# Side-chain changes in a nanobody against a bacterial PEGA domain-containing protein

The target is a bacterial PEGA domain-containing protein.

Target sequence: MSGSYLSTSNPYFNDRYSFNTTISNLNSNYLPYGYGNGSITVWTNCGTDGNIKVYLNGTYIGKLTKYFINGIPNCGELGTLSVNKPEGIYKIEAKGNEYSWSGNIKISRDRCLIQGLQK

Starting nanobody, numbered sequentially along the chain: QVQLQESGGGLVQAGGSLRLSCAASERTSRISQVGWFRQGPGKEREFAAAIIWKSGKTYYADSVKGRFTISRDNDKNTVYLQMNSLKPDDTAVYYCAADIITDDDAVPDLDFYDYWGQGTQVTVSS

In silico complex, binder last:
Amino acid sequence: MSGSYLSTSNPYFNDRYSFNTTISNLNSNYLPYGYGNGSITVWTNCGTDGNIKVYLNGTYIGKLTKYFINGIPNCGELGTLSVNKPEGIYKIEAKGNEYSWSGNIKISRDRCLIQGLQK
Amino acid sequence: QVQLQESGGGLVQAGGSLRLSCAASERTSRISQVGWFRQGPGKEREFAAAIIWKSGKTYYADSVKGRFTISRDNDKNTVYLQMNSLKPDDTAVYYCAADIITDDDAVPDLDFYDYWGQGTQVTVSS
């Protein structure tokens, strides 16, 4: 498992997710309405490193207690960590018992970034 | 596996003092921080104090600053909460919590901590 998924400028698979949910995304409570905010949905395929604590720009935003091994979850799906943030560049860090992930991500207005922490 | 055991709770008059202890039942150098949380009657569990194991840096909720002191004993793998000038509002079940994730600062969010004791009751009578 590599952390390259976090470190990649994988900027626009999430754009496709936003397009795929366009009808259900109109006036969505999931994305902040009219305020320059986007969202990030963090998930992991790692079930063997305890709960994974996640930070944006050094601030703890939550933890992952579930994992996915059969595909990429949708934005906001149960078992992911999903938060709304102003658009911008963030340093994401994640720490499990033995493993860590880090990288830079871009949260874009009115879009959902789906970010995997893969092992 | 970190297991935590609180002790030292009890009934005390307002203005009095108590010292709580939190002992880790398994010795491990992986504990990175220890916190005390409390839950009063009909209230949500809230942060009280924390200590970063490696640096010894301490953090306190505003409601207890100046009255509570958190400390550690590396030799006994134990953390203490000295509670002075107790008030009826300090009545709560006090929980010790710990985590092994390395962090430079305490996280006052109860969601962060993966290891918890069962709690010890502190009752402050007027």

All structures and binding outcomes here are computational predictions, and none has been measured.

## The CDR3 loop

Predicted binding by the p.Ile101Thr variant resembles that of the starting design, which remains the baseline. The change puts a smaller, polar side chain in the binder's CDR3, but neither version docks reliably enough for contacts to be assigned.

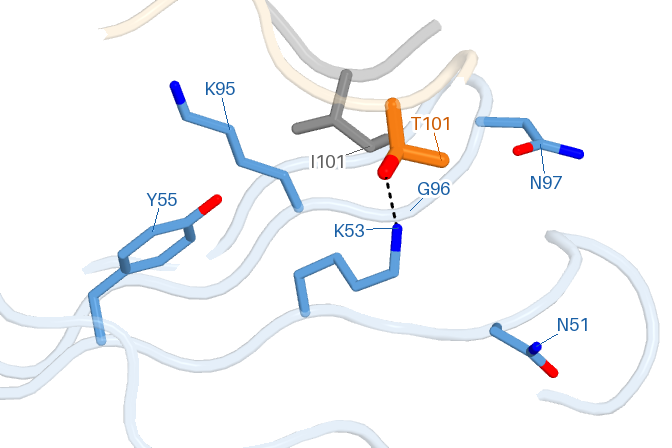
The p.Ile101Thr change, with the old side chain in gray, the new one in orange and target residues, including Lys53, Tyr55 and Lys95, in blue. Each close-up shows one of several predicted models, with close polar atoms joined by dashes; the discussion ignores those that don't recur across predictions.

In terms of binding the target, p.Asp109Asn is predicted to make the binder inferior to the baseline. It removes a negative charge from CDR3, but without a dependable pose the loss has no structural explanation.

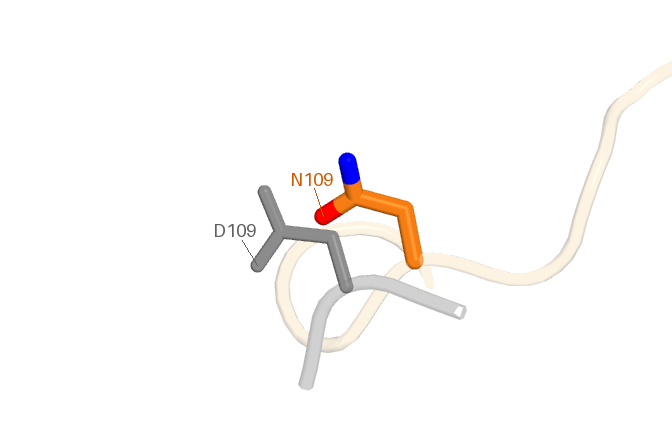
The p.Asp109Asn change, with the old binder laid onto the new pose and no target residue near enough to draw.

The computed effect of p.Asp111Glu is reduced target engagement. This CDR3 side chain keeps its charge and grows by one methylene, and the binder's placement stays uncertain.

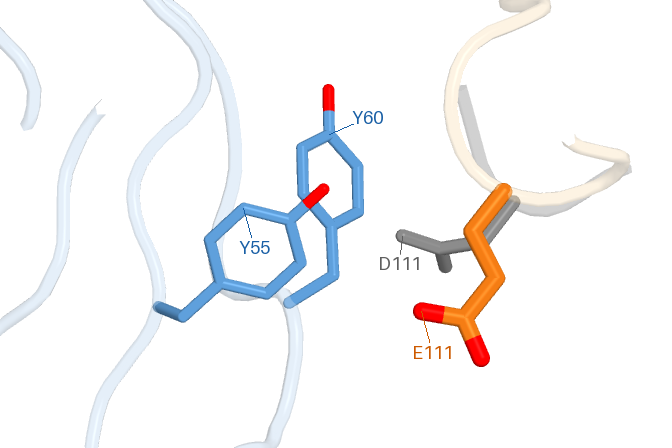
The p.Asp111Glu change near target Tyr55 and Tyr60, with the old binder laid onto the new pose.

Should p.Asp103Gly + p.Phe112Leu be made, recognition of the target is expected to deteriorate. CDR3 loses a carboxylate and an aromatic ring together, again without a trustworthy pose, so neither change can be singled out.

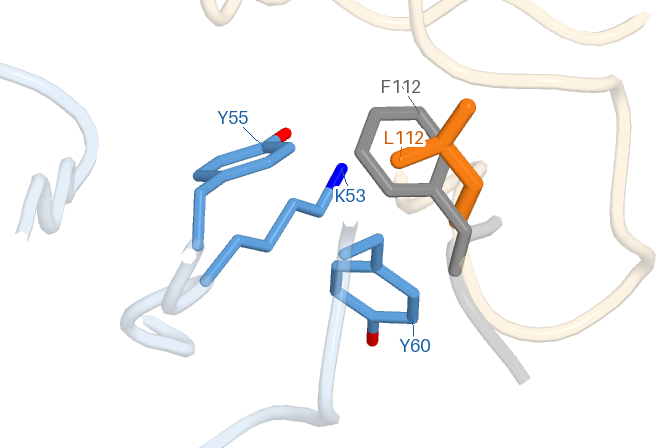
The p.Phe112Leu change with target Lys53, Tyr55 and Tyr60.

In the p.Ile100Tyr + p.Ile101Thr variant, predicted recognition is improved, and this candidate becomes the baseline. A defined pose emerges, in which binder Tyr100 rests against target Asn97 and binder Thr101 against target Lys53 and Lys95. Since p.Ile101Thr alone makes little difference, the gain probably comes from the tyrosine, whose flat ring suits packing against an amide, or from the two changes in combination.

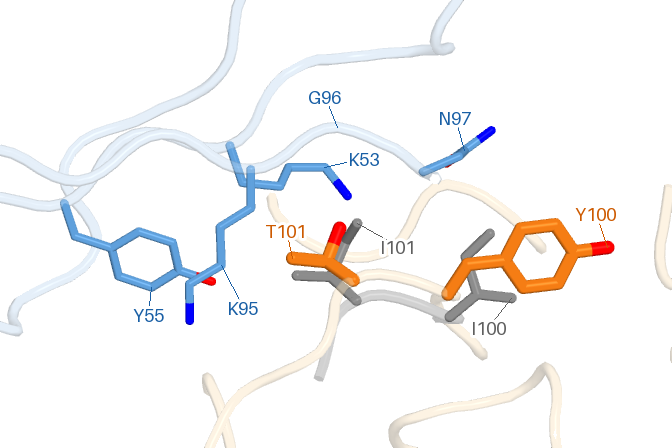
The p.Ile100Tyr + p.Ile101Thr changes with target Lys53, Lys95 and Asn97.

If this binder is changed by p.Tyr100Asp + p.Thr102Trp, it is predicted to bind less strongly. The short Asp100 only grazes target Asn97. Binder position 102 trades a backbone hydrogen bond to target Lys95 for tryptophan packing against target Tyr55, Gly58, Glu93 and Lys95. Meanwhile, binder Thr101 leaves target Lys53, and binder Asp103 loses its hydrogen bond to target Tyr55. The added bulk apparently fails to repay these losses, although either change could be responsible.

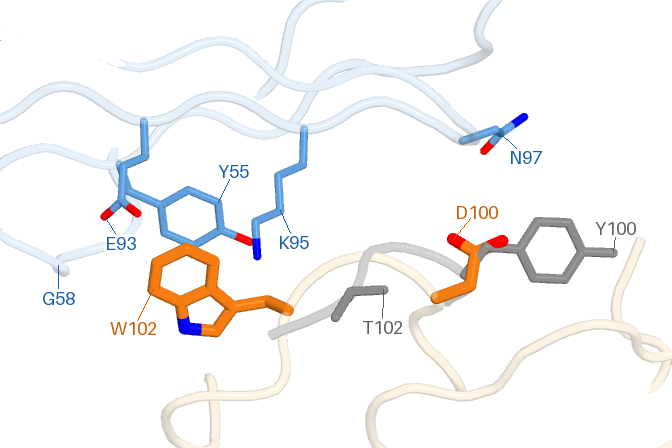
The p.Tyr100Asp + p.Thr102Trp changes with target Tyr55, Glu93, Lys95 and Asn97.

Modelled binding by the p.Asp111Glu variant, now built on the Tyr100 and Thr101 background, trails that of the baseline. Binder Asp111 hydrogen-bonds to target Tyr60 and meets target Lys63 through packing and a backbone hydrogen bond. With glutamate the pose becomes unreliable, suggesting that the longer side chain fits this site poorly.

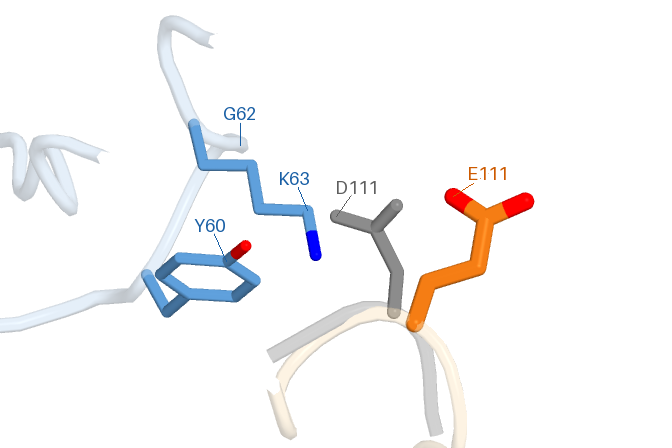
The p.Asp111Glu change with target Tyr60, Gly62 and Lys63.

For predicted binding, p.Thr101Val + p.Leu110Pro makes the binder superior to the baseline, and both changes are carried forward. Binder Val101 lies against target Lys53 and Lys95 as threonine does, and a methyl in place of the hydroxyl may better suit the lysines' hydrocarbon stems. Neither leucine nor proline at binder position 110 contacts the target consistently, though proline could stiffen CDR3. This candidate does not separate the two effects.

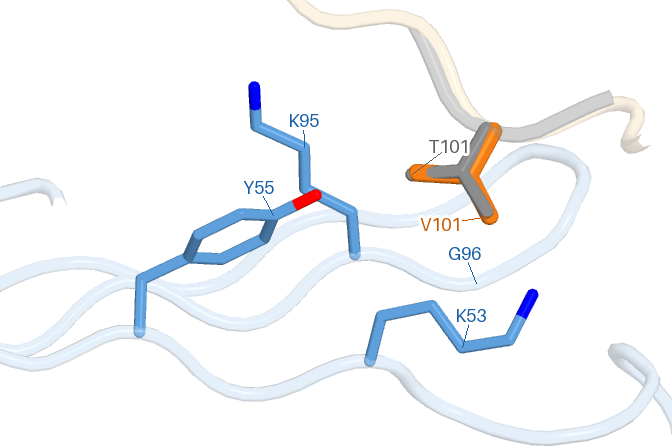
The p.Thr101Val change with target Lys53, Tyr55 and Lys95.

## CDR3 around target Tyr60, Lys63 and Asn97

The predicted effect of p.Ala106Gln is improved target engagement, and the candidate becomes the baseline. Binder Ala106 makes no lasting contact, whereas the longer glutamine reaches target Tyr60 and packs against it. Binder Val107 and Asp109 give up their packing on that tyrosine, and binder Asp111 its hydrogen bond to it. Elsewhere, binder Arg27 in CDR1 gains a salt bridge with target Glu98, and binder Tyr115 a hydrogen bond to target Asn97. The benefit may therefore reflect a wider resettling of the interface.

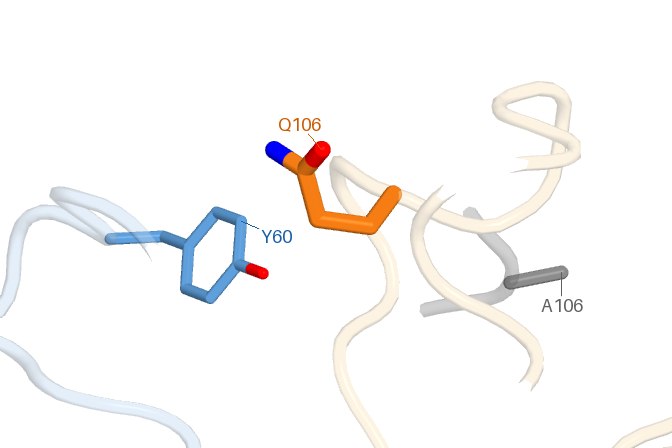
The p.Ala106Gln change beside target Tyr60, with the old binder laid onto the new pose.

Should p.Tyr100Leu be made, recognition is expected to deteriorate sharply. Leucine still touches target Asn97, and binder Asp111 regains its hydrogen bond to target Tyr60. However, the binder loses the Arg27 salt bridge, the Tyr115 hydrogen bond and a backbone hydrogen bond from Phe112 to target Lys53. Taken with the isoleucine and aspartate versions, this suggests that tyrosine at position 100 supports the surrounding contacts in a way these smaller side chains do not.

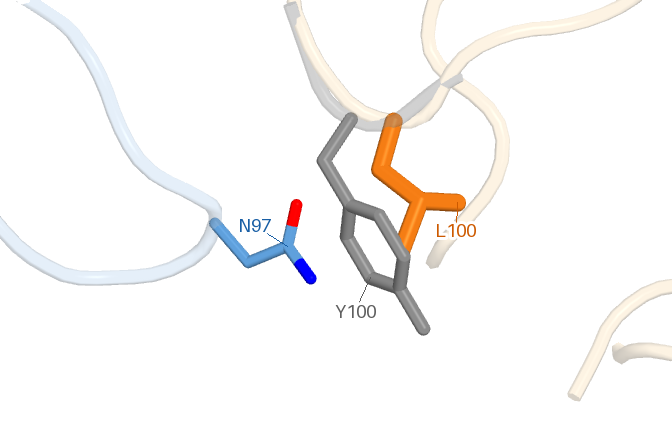
The p.Tyr100Leu change beside target Asn97.

In the p.Phe112Tyr variant, computed recognition is far poorer than in the baseline. The new residue keeps the backbone hydrogen bond to target Lys53 and the packing against target Lys53 and Tyr60, and it adds a hydrogen bond to target Tyr55. Yet binder Asp103 loses both its hydrogen bond and its packing with that same tyrosine, and the binder's Arg27 salt bridge disappears. The added hydroxyl plausibly displaces a more useful partner.

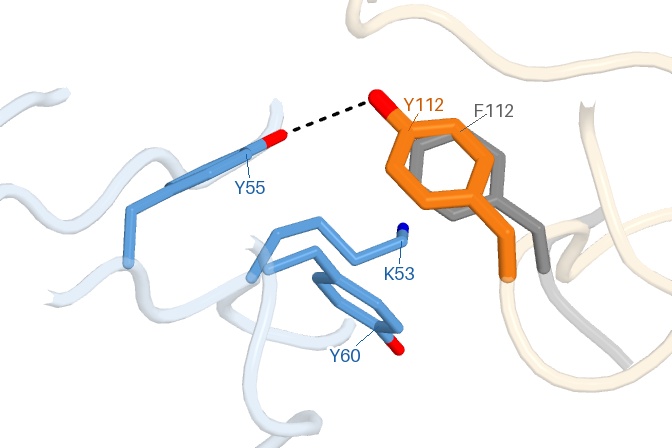
The p.Phe112Tyr change with target Lys53, Tyr55 and Tyr60.

If the binder is changed by p.Tyr115Arg, it is predicted to bind much less strongly. Binder Tyr115, at the end of CDR3, hydrogen-bonds to target Asn97, while the arginine variant has no credible pose. Losing the ring or bringing positive charge toward a lysine-rich surface could each contribute.

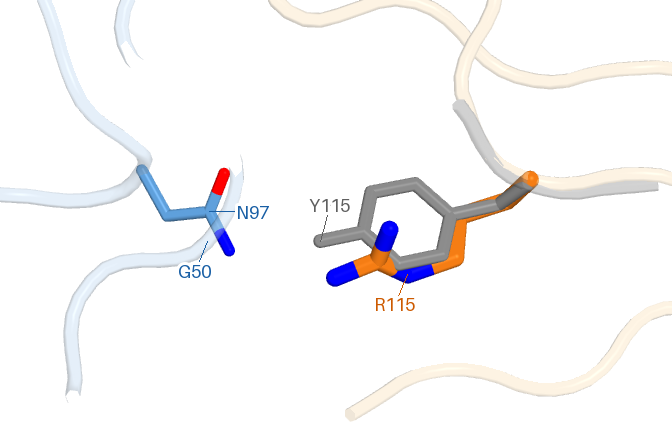
The p.Tyr115Arg change near target Gly50 and Asn97, with the variant laid onto the earlier design's pose.

Predicted binding by the p.Asp111Glu + p.Tyr113Phe variant falls far behind that of the baseline. Binder Glu111 keeps the backbone hydrogen bond to target Lys63 and adds a salt bridge with it. Binder Phe113 brushes the same lysine, where Tyr113 has no stable contact. Against these gains, binder Arg27 parts from target Glu98 and binder Asp103 from target Tyr55. The new charge pair seems not to compensate, and each change's share of the loss is unresolved.

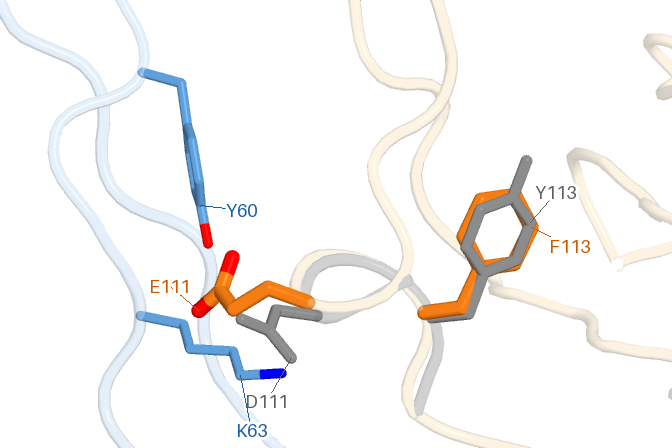
The p.Asp111Glu + p.Tyr113Phe changes with target Tyr60 and Lys63.

## CDR1 and CDR3 at target Glu98, Lys53 and Lys95

In terms of modelled binding, p.Arg30Lys + p.Val101Thr makes the binder markedly inferior to the baseline. In CDR1, Lys30 retains the salt bridge with target Glu98 but lacks arginine's packing against it. Binder Thr101 stays against target Lys95 and exchanges packing on target Lys53 for a hydrogen bond. Binder Asp104 replaces Asp103 at target Tyr55, binder Asp111 again bonds to target Tyr60, and the binder's Arg27 salt bridge is lost. Either change could drive this rearrangement.

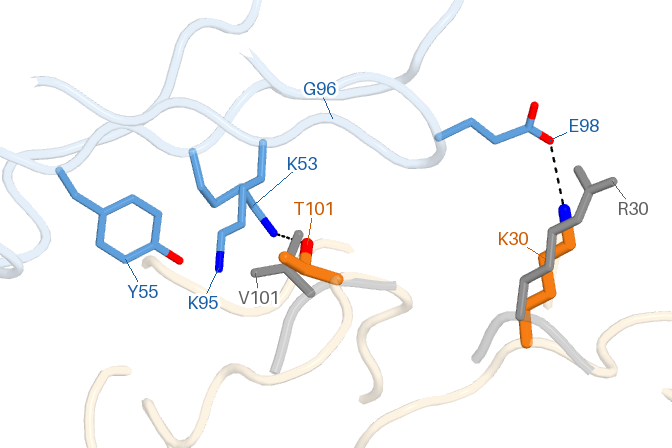
The p.Arg30Lys + p.Val101Thr changes with target Lys53, Tyr55, Lys95 and Glu98.

The computed effect of p.Val101Thr + p.Asp111Glu is reduced engagement relative to the baseline. Binder Thr101 touches target Lys95 but no longer Lys53, while binder Glu111 simply preserves the backbone hydrogen bond to target Lys63. The thinner packing, along with another loss of the binder's Arg27 salt bridge, may account for the decline.

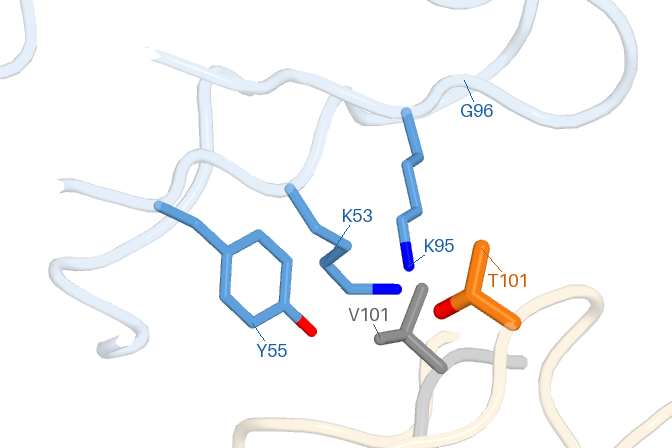
The p.Val101Thr change of this pair, with target Lys53, Tyr55 and Lys95.

Should p.Val101Thr be made alone, recognition is predicted to deteriorate greatly. Threonine packs against target Lys53 and Lys95 and adds a hydrogen bond to Lys53, but the pose shifts. At target Tyr60, binder Val107 and Asp111 regain contact while binder Gln106 loses it. The binder also loses Asp103 packing on target Tyr55 and the Arg27 salt bridge. This candidate isolates the advantage of valine over threonine in this background, probably a nonpolar fit that holds the pose. The contacts do not explain why the penalty is smaller alongside p.Asp111Glu.

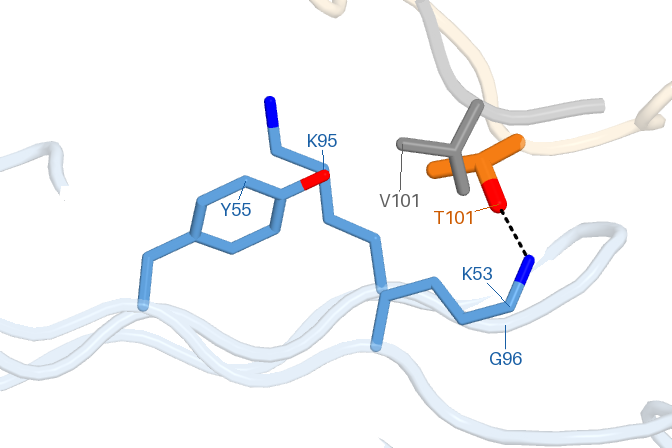
The single p.Val101Thr change with target Lys53, Tyr55, Lys95 and Gly96.

## The whole interface

The best design carries p.Ile100Tyr + p.Ile101Val + p.Ala106Gln + p.Leu110Pro. It is predicted to bind far better than the starting nanobody, and its interface is modelled with confidence.

Final sequence: QVQLQESGGGLVQAGGSLRLSCAASERTSRISQVGWFRQGPGKEREFAAAIIWKSGKTYYADSVKGRFTISRDNDKNTVYLQMNSLKPDDTAVYYCAADYVTDDDQVPDPDFYDYWGQGTQVTVSS

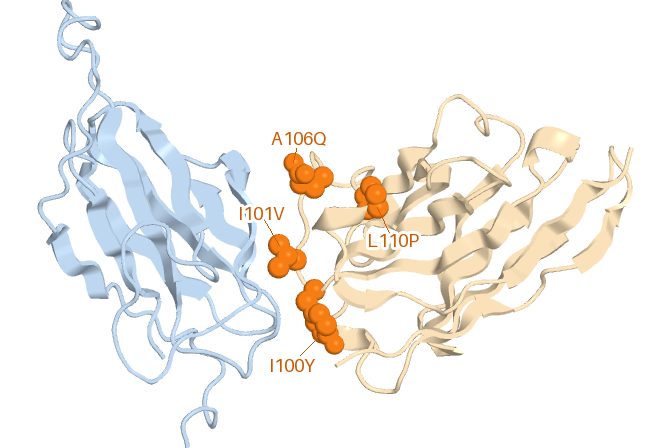
The whole final complex, with the target in pale blue, the binder in pale orange and side chains that differ from the start as orange spheres.

The predictions favor a CDR3 that combines close packing with acidic partners for the target's lysines. For packing, they favor binder Tyr100 against target Asn97, a small nonpolar Val101 against target Lys53 and Lys95, Phe112 against target Lys53 and Tyr60, and a Gln106 long enough to reach that tyrosine. Binder Pro110 is retained, but its own contribution is unknown.

Among the binder's acids, Asp103 engages target Tyr55, and the short Asp111 makes a backbone hydrogen bond to target Lys63. Binder Asp99 and Asp114, neither of them varied, form salt bridges with target Lys53, and Asp114 also meets target Lys63 and Asn51. The target loop bearing Asn97 and Glu98 takes different partners: hydrogen bonds from binder Tyr115 and framework Gln1 to the asparagine, and salt bridges from CDR1 Arg27 and Arg30 to the glutamate.

In the docked binder, the predictions disfavor leucine at position 100, threonine at 101, tyrosine at 112, arginine at 115 and, in most settings, glutamate at 111. They also disfavor gaining a local hydrogen bond or salt bridge at the expense of contacts elsewhere, especially those of binder Arg27 with target Glu98 and binder Asp103 with target Tyr55.